# Mutating a minibinder against a Ryr domain protein

The surface that the binder covered was mostly helical, formed by one stretch near the beginning of the target chain and another near its end, with a short loop at one edge. It belonged to a ryanodine receptor Ryr domain-containing protein, of which the sequence here may be a single domain.

Target sequence: MTTKAHTENIARVCHEANRAWCAINGDTSQQPWEEAEGWQRDSAIKGVEFTLANPDAPDSAQHDAWMADKLAQGWTYGPVKDAGAKTHPCLVPFEELPPMQQAKNKLFKAVVLALA

The starting design, a helical minibinder of 69 residues: MSSIYDSFTPKIKEAYDIWAEYNRPKLGDDFDEDMALLLFKELLGEIEDEDAKERARRYAEFIERKYAQ

The predicted pose of the binder on its target:
Amino acid sequence: MTTKAHTENIARVCHEANRAWCAINGDTSQQPWEEAEGWQRDSAIKGVEFTLANPDAPDSAQHDAWMADKLAQGWTYGPVKDAGAKTHPCLVPFEELPPMQQAKNKLFKAVVLALA
Amino acid sequence: MSSIYDSFTPKIKEAYDIWAEYNRPKLGDDFDEDMALLLFKELLGEIEDEDAKERARRYAEFIERKYAQ
Repeated sequence: MTTKAHTENIARVCHEANRAWCAINGDTSQQPWEEAEGWQRDSAIKGVEFTLANPDAPDSAQHDAWMADKLAQGWTYGPVKDAGAKTHPCLVPFEELPPMQQAKNKLFKAVVLALA
Repeated sequence: MSSIYDSFTPKIKEAYDIWAEYNRPKLGDDFDEDMALLLFKELLGEIEDEDAKERARRYAEFIERKYAQ
């Protein structure tokens, strides 16, 4: 059974790996884990918990669930995110997502399972 | 030589390979495999040697300064 402290450490590693990736790709806006806002840290921890509870799910699982929910709410694909029009550019099958988005989803899962 | 990679578990190798596959062509000649592996090991919290940690941080800063702007 994974402890709360262990789960939090996994989330920290995932966060820092993404922050380093973003920085290499021109986005230095992410705060270090110790300075991140509570909602952001909670979101990472919940993502870790989901992955630990669903270790055999496909790499696309989080995306698939998010997309199904958005489609059920009437959202459709659009090239620009627009909440008023209910359009989102990521409302495509996982394999059609930009390569960077696919890789980030795969990286998150791989890190969580490696540290579990 | 390549002992850092060989020391990774299969799942950590998979994570590193995902990151390296995406970023290697982006960084071109500035991609240093040994330094990328050292950086990845530091992110995992597995480096005790302060000089090694510093080398990892310097590589990350070099890449950020050259490619983030």

All structures and binding outcomes described here were predicted by computation, and none was measured. A script chose the mutations, and each candidate was compared with the parent sequence, meaning the best design up to that point.

## Y22M, I63L and A68G

The candidate combining Y22M, I63L and A68G came out ahead in the prediction and became the parent sequence. In binder helix 2, Y22 had rested against target W21 and M100. Methionine kept both and also reached target A103, K104 and L107, perhaps because a flexible chain can settle where a ring cannot.

In helix 4, L63 retained the contact with target I24. In the terminal loop, G68 only grazed target A23, I24 and G26, whereas alanine had sat against G26. Elsewhere, binder A15 gained target V111, binder W19 lost target W21, and binder N23 lost its hydrogen bond to target N25. No single mutation could be given the credit.

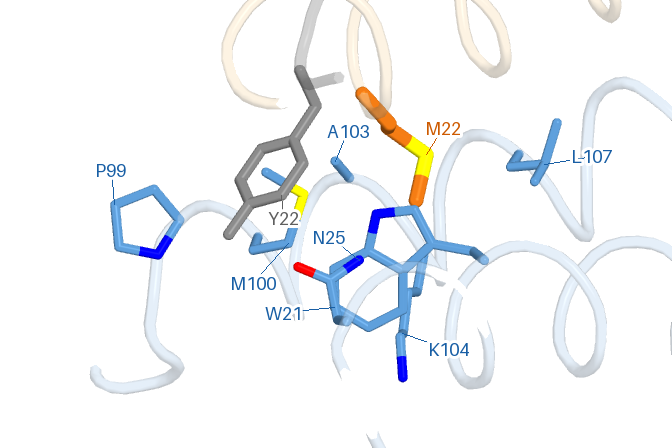
Y22M, with the old side chain in gray, the new one in orange, and target residues including W21, M100, A103, K104 and L107 in blue. In every panel, a dashed line is a polar contact in that particular model; only those that persist from model to model count as bonds in the text.

## K11R

The predicted effect of K11R was neutral, so lysine stayed. This helix 2 residue had touched target A114, and arginine added target L113. Both side chains are long and positively charged, which may have made them interchangeable despite the extra contact.

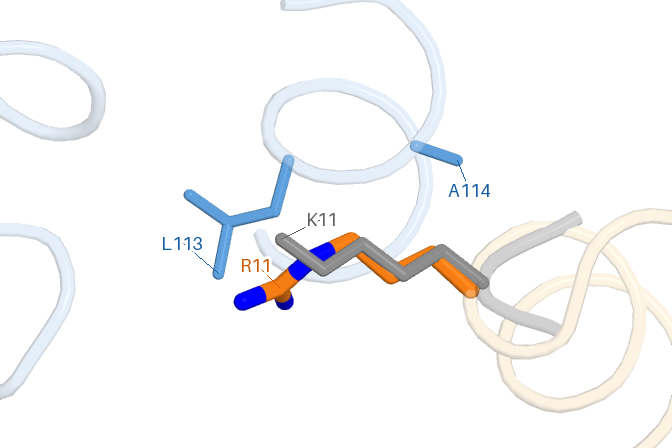
K11R beside target L113 and A114.

## I12V

I12V finished about level with the parent sequence and was not kept. Both isoleucine and the shorter valine merely brushed target A114 from helix 2, so trimming a carbon probably cost the interface little.

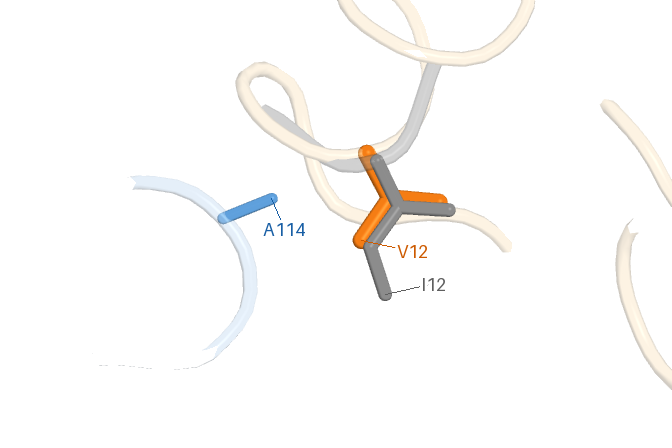
I12V with target A114.

## E64R

E64R was expected to reduce affinity greatly and was discarded. Glutamate in binder helix 4 had lain against target A23, while arginine found no consistent partner on the target. Alanine is uncharged, so no broken salt bridge accounted for this, and the lost contact alone hardly explained so large a penalty.

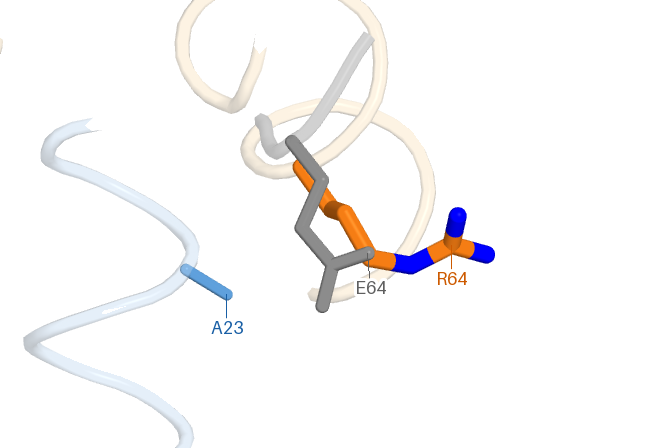
E64R with target A23.

## A15K

With A15K, the candidate fell far behind in the prediction. The methyl group of alanine in helix 2 had nestled against target A110 and V111, but with lysine the binder could not be placed reliably. A long, charged chain probably had neither room nor enough water at this close, nonpolar contact.

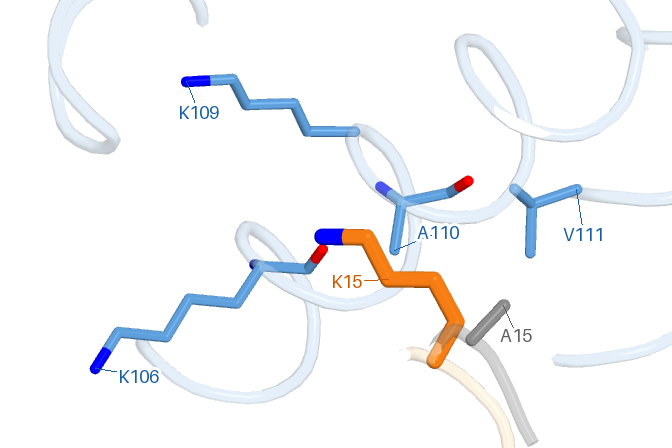
A15K laid onto the parent's pose, with target K106, K109, A110 and V111.

## A15L

A15L was far inferior by the score, and alanine remained. The fit against target A110 and V111 gave way to an uncertain binding arrangement. Since leucine is nonpolar, this result and the lysine one together suggested that bulk was a problem even without charge.

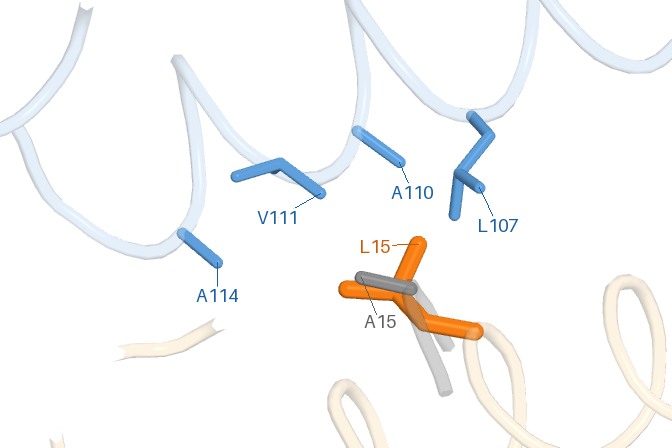
A15L among target L107, A110, V111 and A114.

## L43Y

L43Y had a negative predicted effect and was dropped. From binder helix 3, leucine had covered target E16 and A17, whereas tyrosine met target A20 instead. Its rigid ring may have been unable to follow the same part of the target helix.

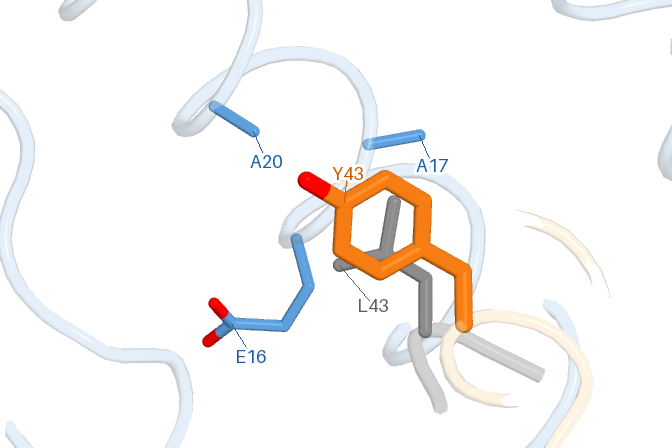
L43Y alongside target E16, A17 and A20.

## I18K

A large reduction in affinity was expected for I18K, so isoleucine was retained. It had leaned from helix 2 onto target K106 and L107, and the lysine candidate yielded no dependable complex. A positive charge beside the target's own lysine and a nonpolar leucine was plausibly a poor match for both.

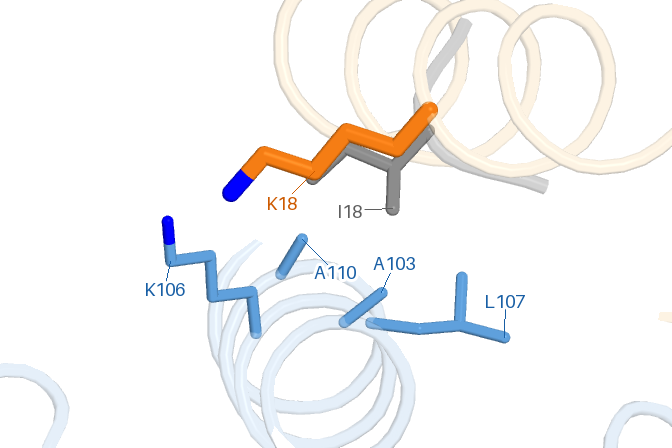
I18K superimposed on the parent's pose, with target A103, K106, L107 and A110.

## Y67R

Y67R came out behind in the prediction and was set aside. Tyrosine in helix 4 had contacted target I24. Arginine kept that partner and added target N25, but binder I18 lost target K106. The aromatic ring may have covered the target's nonpolar isoleucine better than a charged chain did.

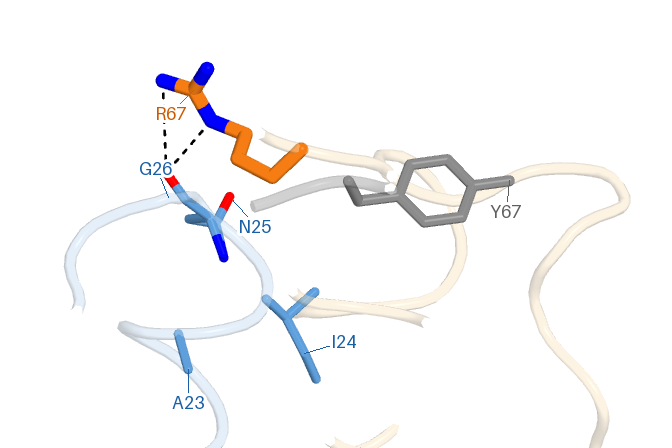
Y67R near target A23, I24, N25 and G26.

## A15T, L43W and G68T

Together, A15T, L43W and G68T had a strongly negative predicted effect, and none was kept. In the parent sequence, A15 had met target A110 and V111, L43 had met target E16 and A17, and G68 had made only glancing contact. The candidate's placement was uncertain. Each mutation added bulk, making crowding plausible, but their effects could not be separated.

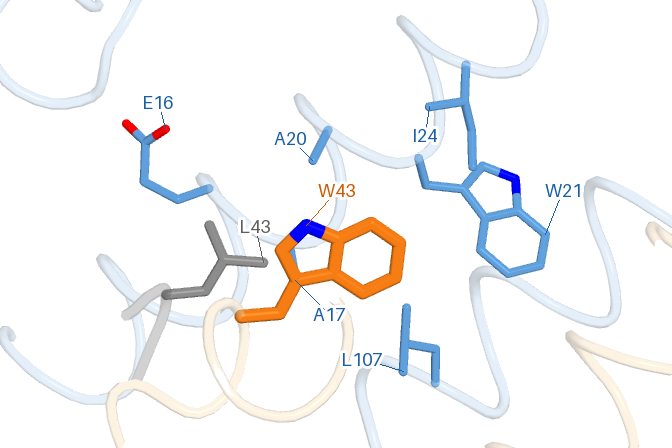
L43W with target E16, A17, A20, W21, I24 and L107.

## K26M

By the score, K26M was far inferior to the parent sequence. Lysine in helix 2 had lain against target N25, whereas methionine only skimmed target N25 and M100. The binder also moved, its I18 losing target K106 and its M22 losing target M100. Lysine's amino group, which had hydrogen-bonded to target N25 in the starting design, may have helped hold the helix in position.

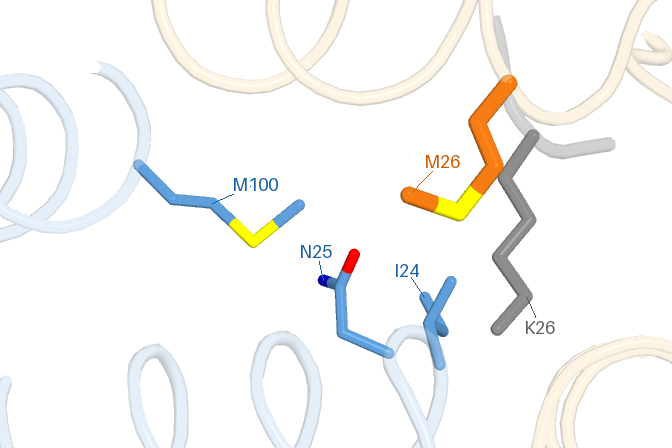
K26M near target I24, N25 and M100.

## K26L

K26L was expected to reduce affinity sharply and was not adopted. Where lysine had engaged target N25, there was now no trustworthy arrangement to inspect. Leucine is shorter and has no polar tip, so it probably offered little to that asparagine's amide.

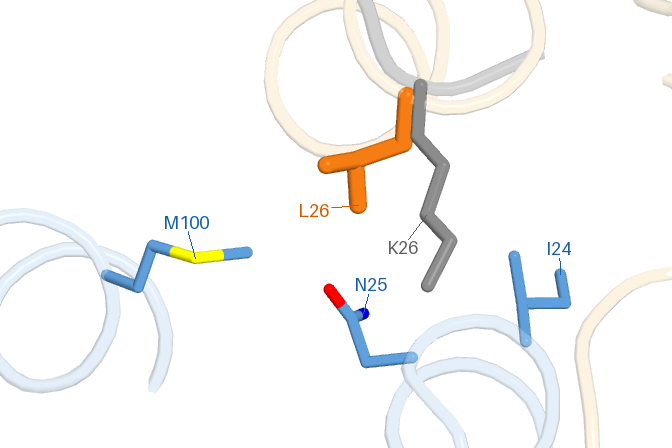
K26L with target I24, N25 and M100.

## G68E

The predicted effect of G68E was negative, leaving glycine in place. Glycine in the terminal loop had lightly touched target A23, I24 and G26. Glutamate brushed only the last of these, and binder L43 lost target A17. The larger, charged residue may have disturbed the fit without gaining a partner.

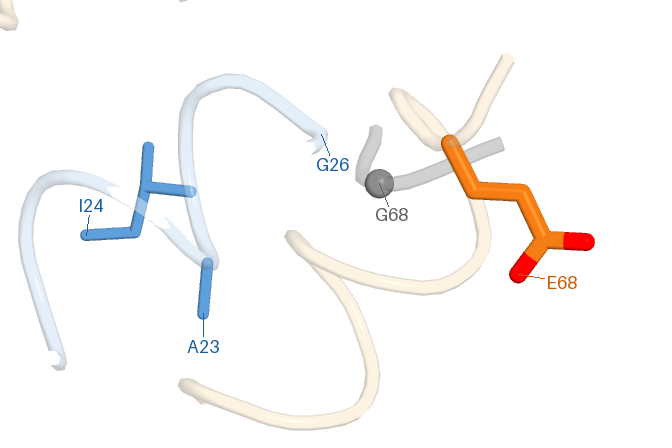
G68E beside target A23, I24 and G26.

## K26F

K26F came out behind in the prediction, so lysine was retained. Phenylalanine preserved the contact with target N25, which may explain why it cost less than methionine or leucine. All three nonpolar replacements lost ground, consistent with a role for lysine's polar end.

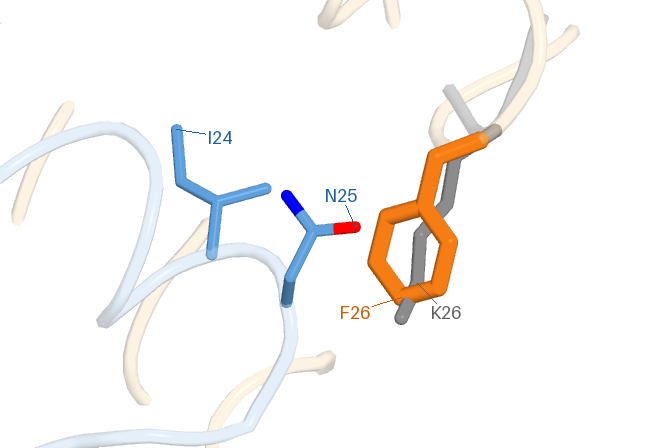
K26F with target I24 and N25.

## I18R, L43A and L44M

The combination of I18R, L43A and L44M was far inferior by the score and was discarded. Binder I18 had contacted target K106 and L107. In helix 3, L43 had covered target E16 and A17, and L44 had met target L115. No reliable complex emerged for the candidate. The new charge recalled I18K, but either helix 3 mutation could also have contributed.

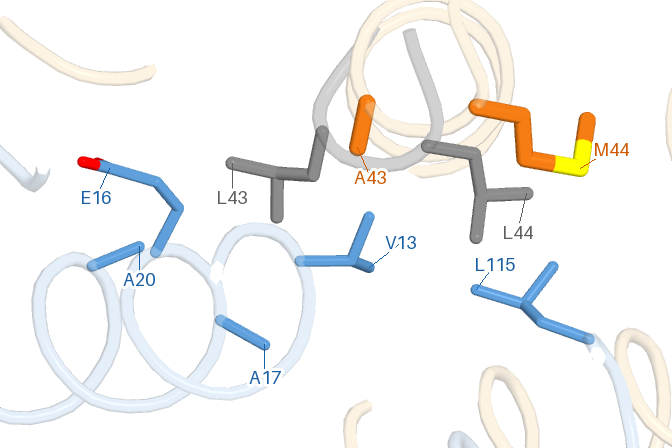
L43A and L44M laid onto the parent's pose, with target V13, E16, A17, A20 and L115.

## M22E

M22E had a large negative predicted effect, and methionine stayed. It had sat among target W21, M100, A103, K104 and L107, while glutamate left the binder without a well-defined position. Stripping water from a carboxylate in this mostly nonpolar patch probably cost more than the target's nearby lysine could repay.

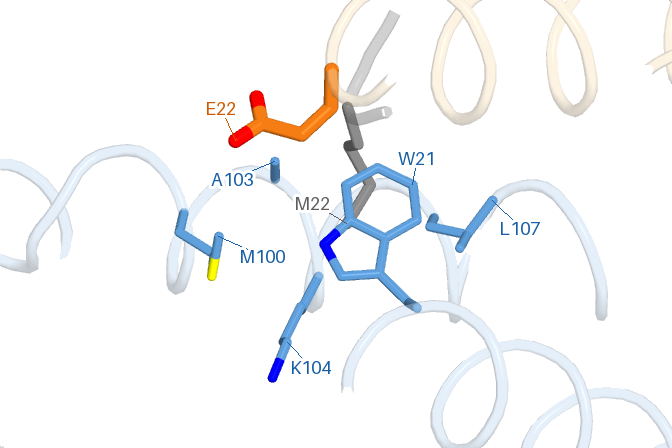
M22E among target W21, M100, A103, K104 and L107.

## A15S, N23L and G68L

The candidate carrying A15S, N23L and G68L came out far behind in the prediction and went no further. Binder A15 had fitted against target A110 and V111, binder N23 had grazed target W21 and I24, and binder G68 had skimmed target A23, I24 and G26. The new complex was too uncertain to interpret, and with three mutations at once, it did not show how any one would fare alone.

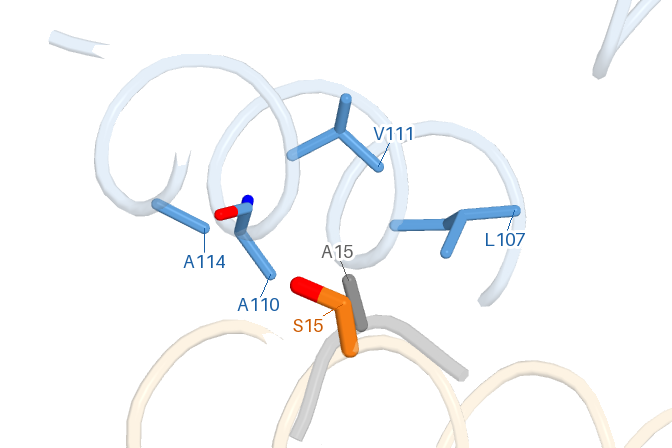
A15S with target L107, A110, V111 and A114.

## N23M

N23M was expected to enhance affinity greatly and entered the parent sequence. Asparagine in helix 2 had scarcely reached target W21 and I24, whereas methionine settled against both. Binder K26 gained contacts with the same pair, and binder L43 gained a backbone hydrogen bond to target R12.

Asparagine had already lost its hydrogen bond to target N25, leaving a polar group near two hydrophobic side chains. A longer, nonpolar residue probably suited those neighbors better.

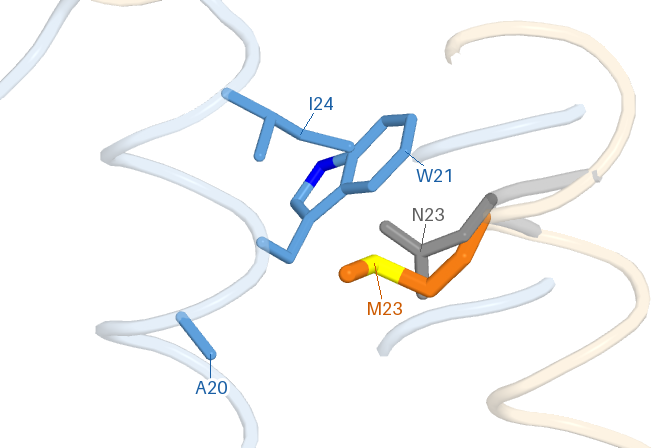
N23M beside target A20, W21 and I24.

## L43M

L43M was superior by the score to the new parent sequence and was kept. Like leucine, methionine contacted target E16 and A17 and made the backbone hydrogen bond to target R12. The visible gain lay elsewhere, as binder M23 now reached target A20. An unbranched chain may have let the helices settle more closely, although the contacts at position 43 did not themselves explain the improvement.

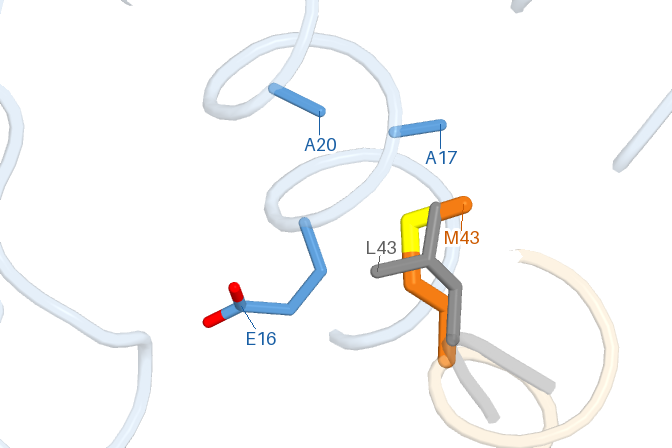
L43M alongside target E16, A17 and A20.

## The resulting design

The best design overall carried Y22M, N23M, L43M, I63L and A68G: MSSIYDSFTPKIKEAYDIWAEMMRPKLGDDFDEDMALLLFKEMLGEIEDEDAKERARRYAEFLERKYGQ

It came out far ahead of the starting design in the prediction, and its interface was modelled with confidence.

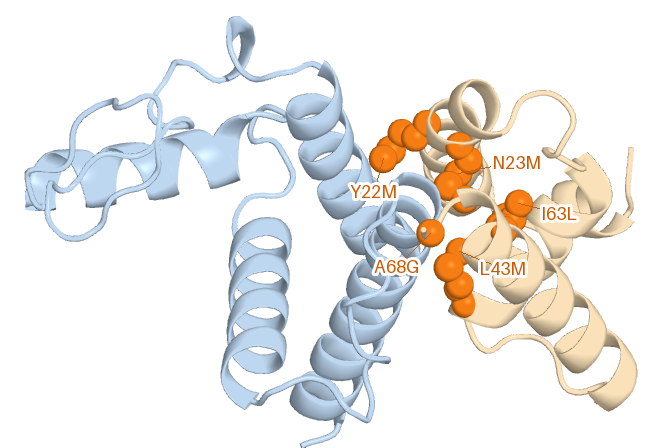
The whole final complex, with the target in pale blue, the binder in pale orange and the side chains that differ from the start as orange spheres.

## What this target wants from a binder

The predictions favored a nonpolar face on binder helix 2. It held a small alanine at 15 against target A110 and V111, isoleucine at 18 against target L107, and flexible methionines at 22 and 23 around target W21. N23M gave the largest predicted gain from a single mutation, while M22, L63 and G68 were introduced only as a group. Binder W19, never varied, also contacted target L107 and hydrogen-bonded to the backbone of target A17.

Around that face, the predictions favored lysine at binder position 26, hydrogen-bonded to target N25, and methionine at 43 over target E16 and A17. Binder L27, L63 and Y67 gathered around target I24, and binder E64 met target A23 and T28. Binder Y67 and G68 made backbone hydrogen bonds with target G26 and A23, respectively.

The binder changes that the predictions disfavored were bulk at 15, positive charge at 18, glutamate at 22 or 68, nonpolar residues at 26, tyrosine at 43, and arginine at 64 or 67.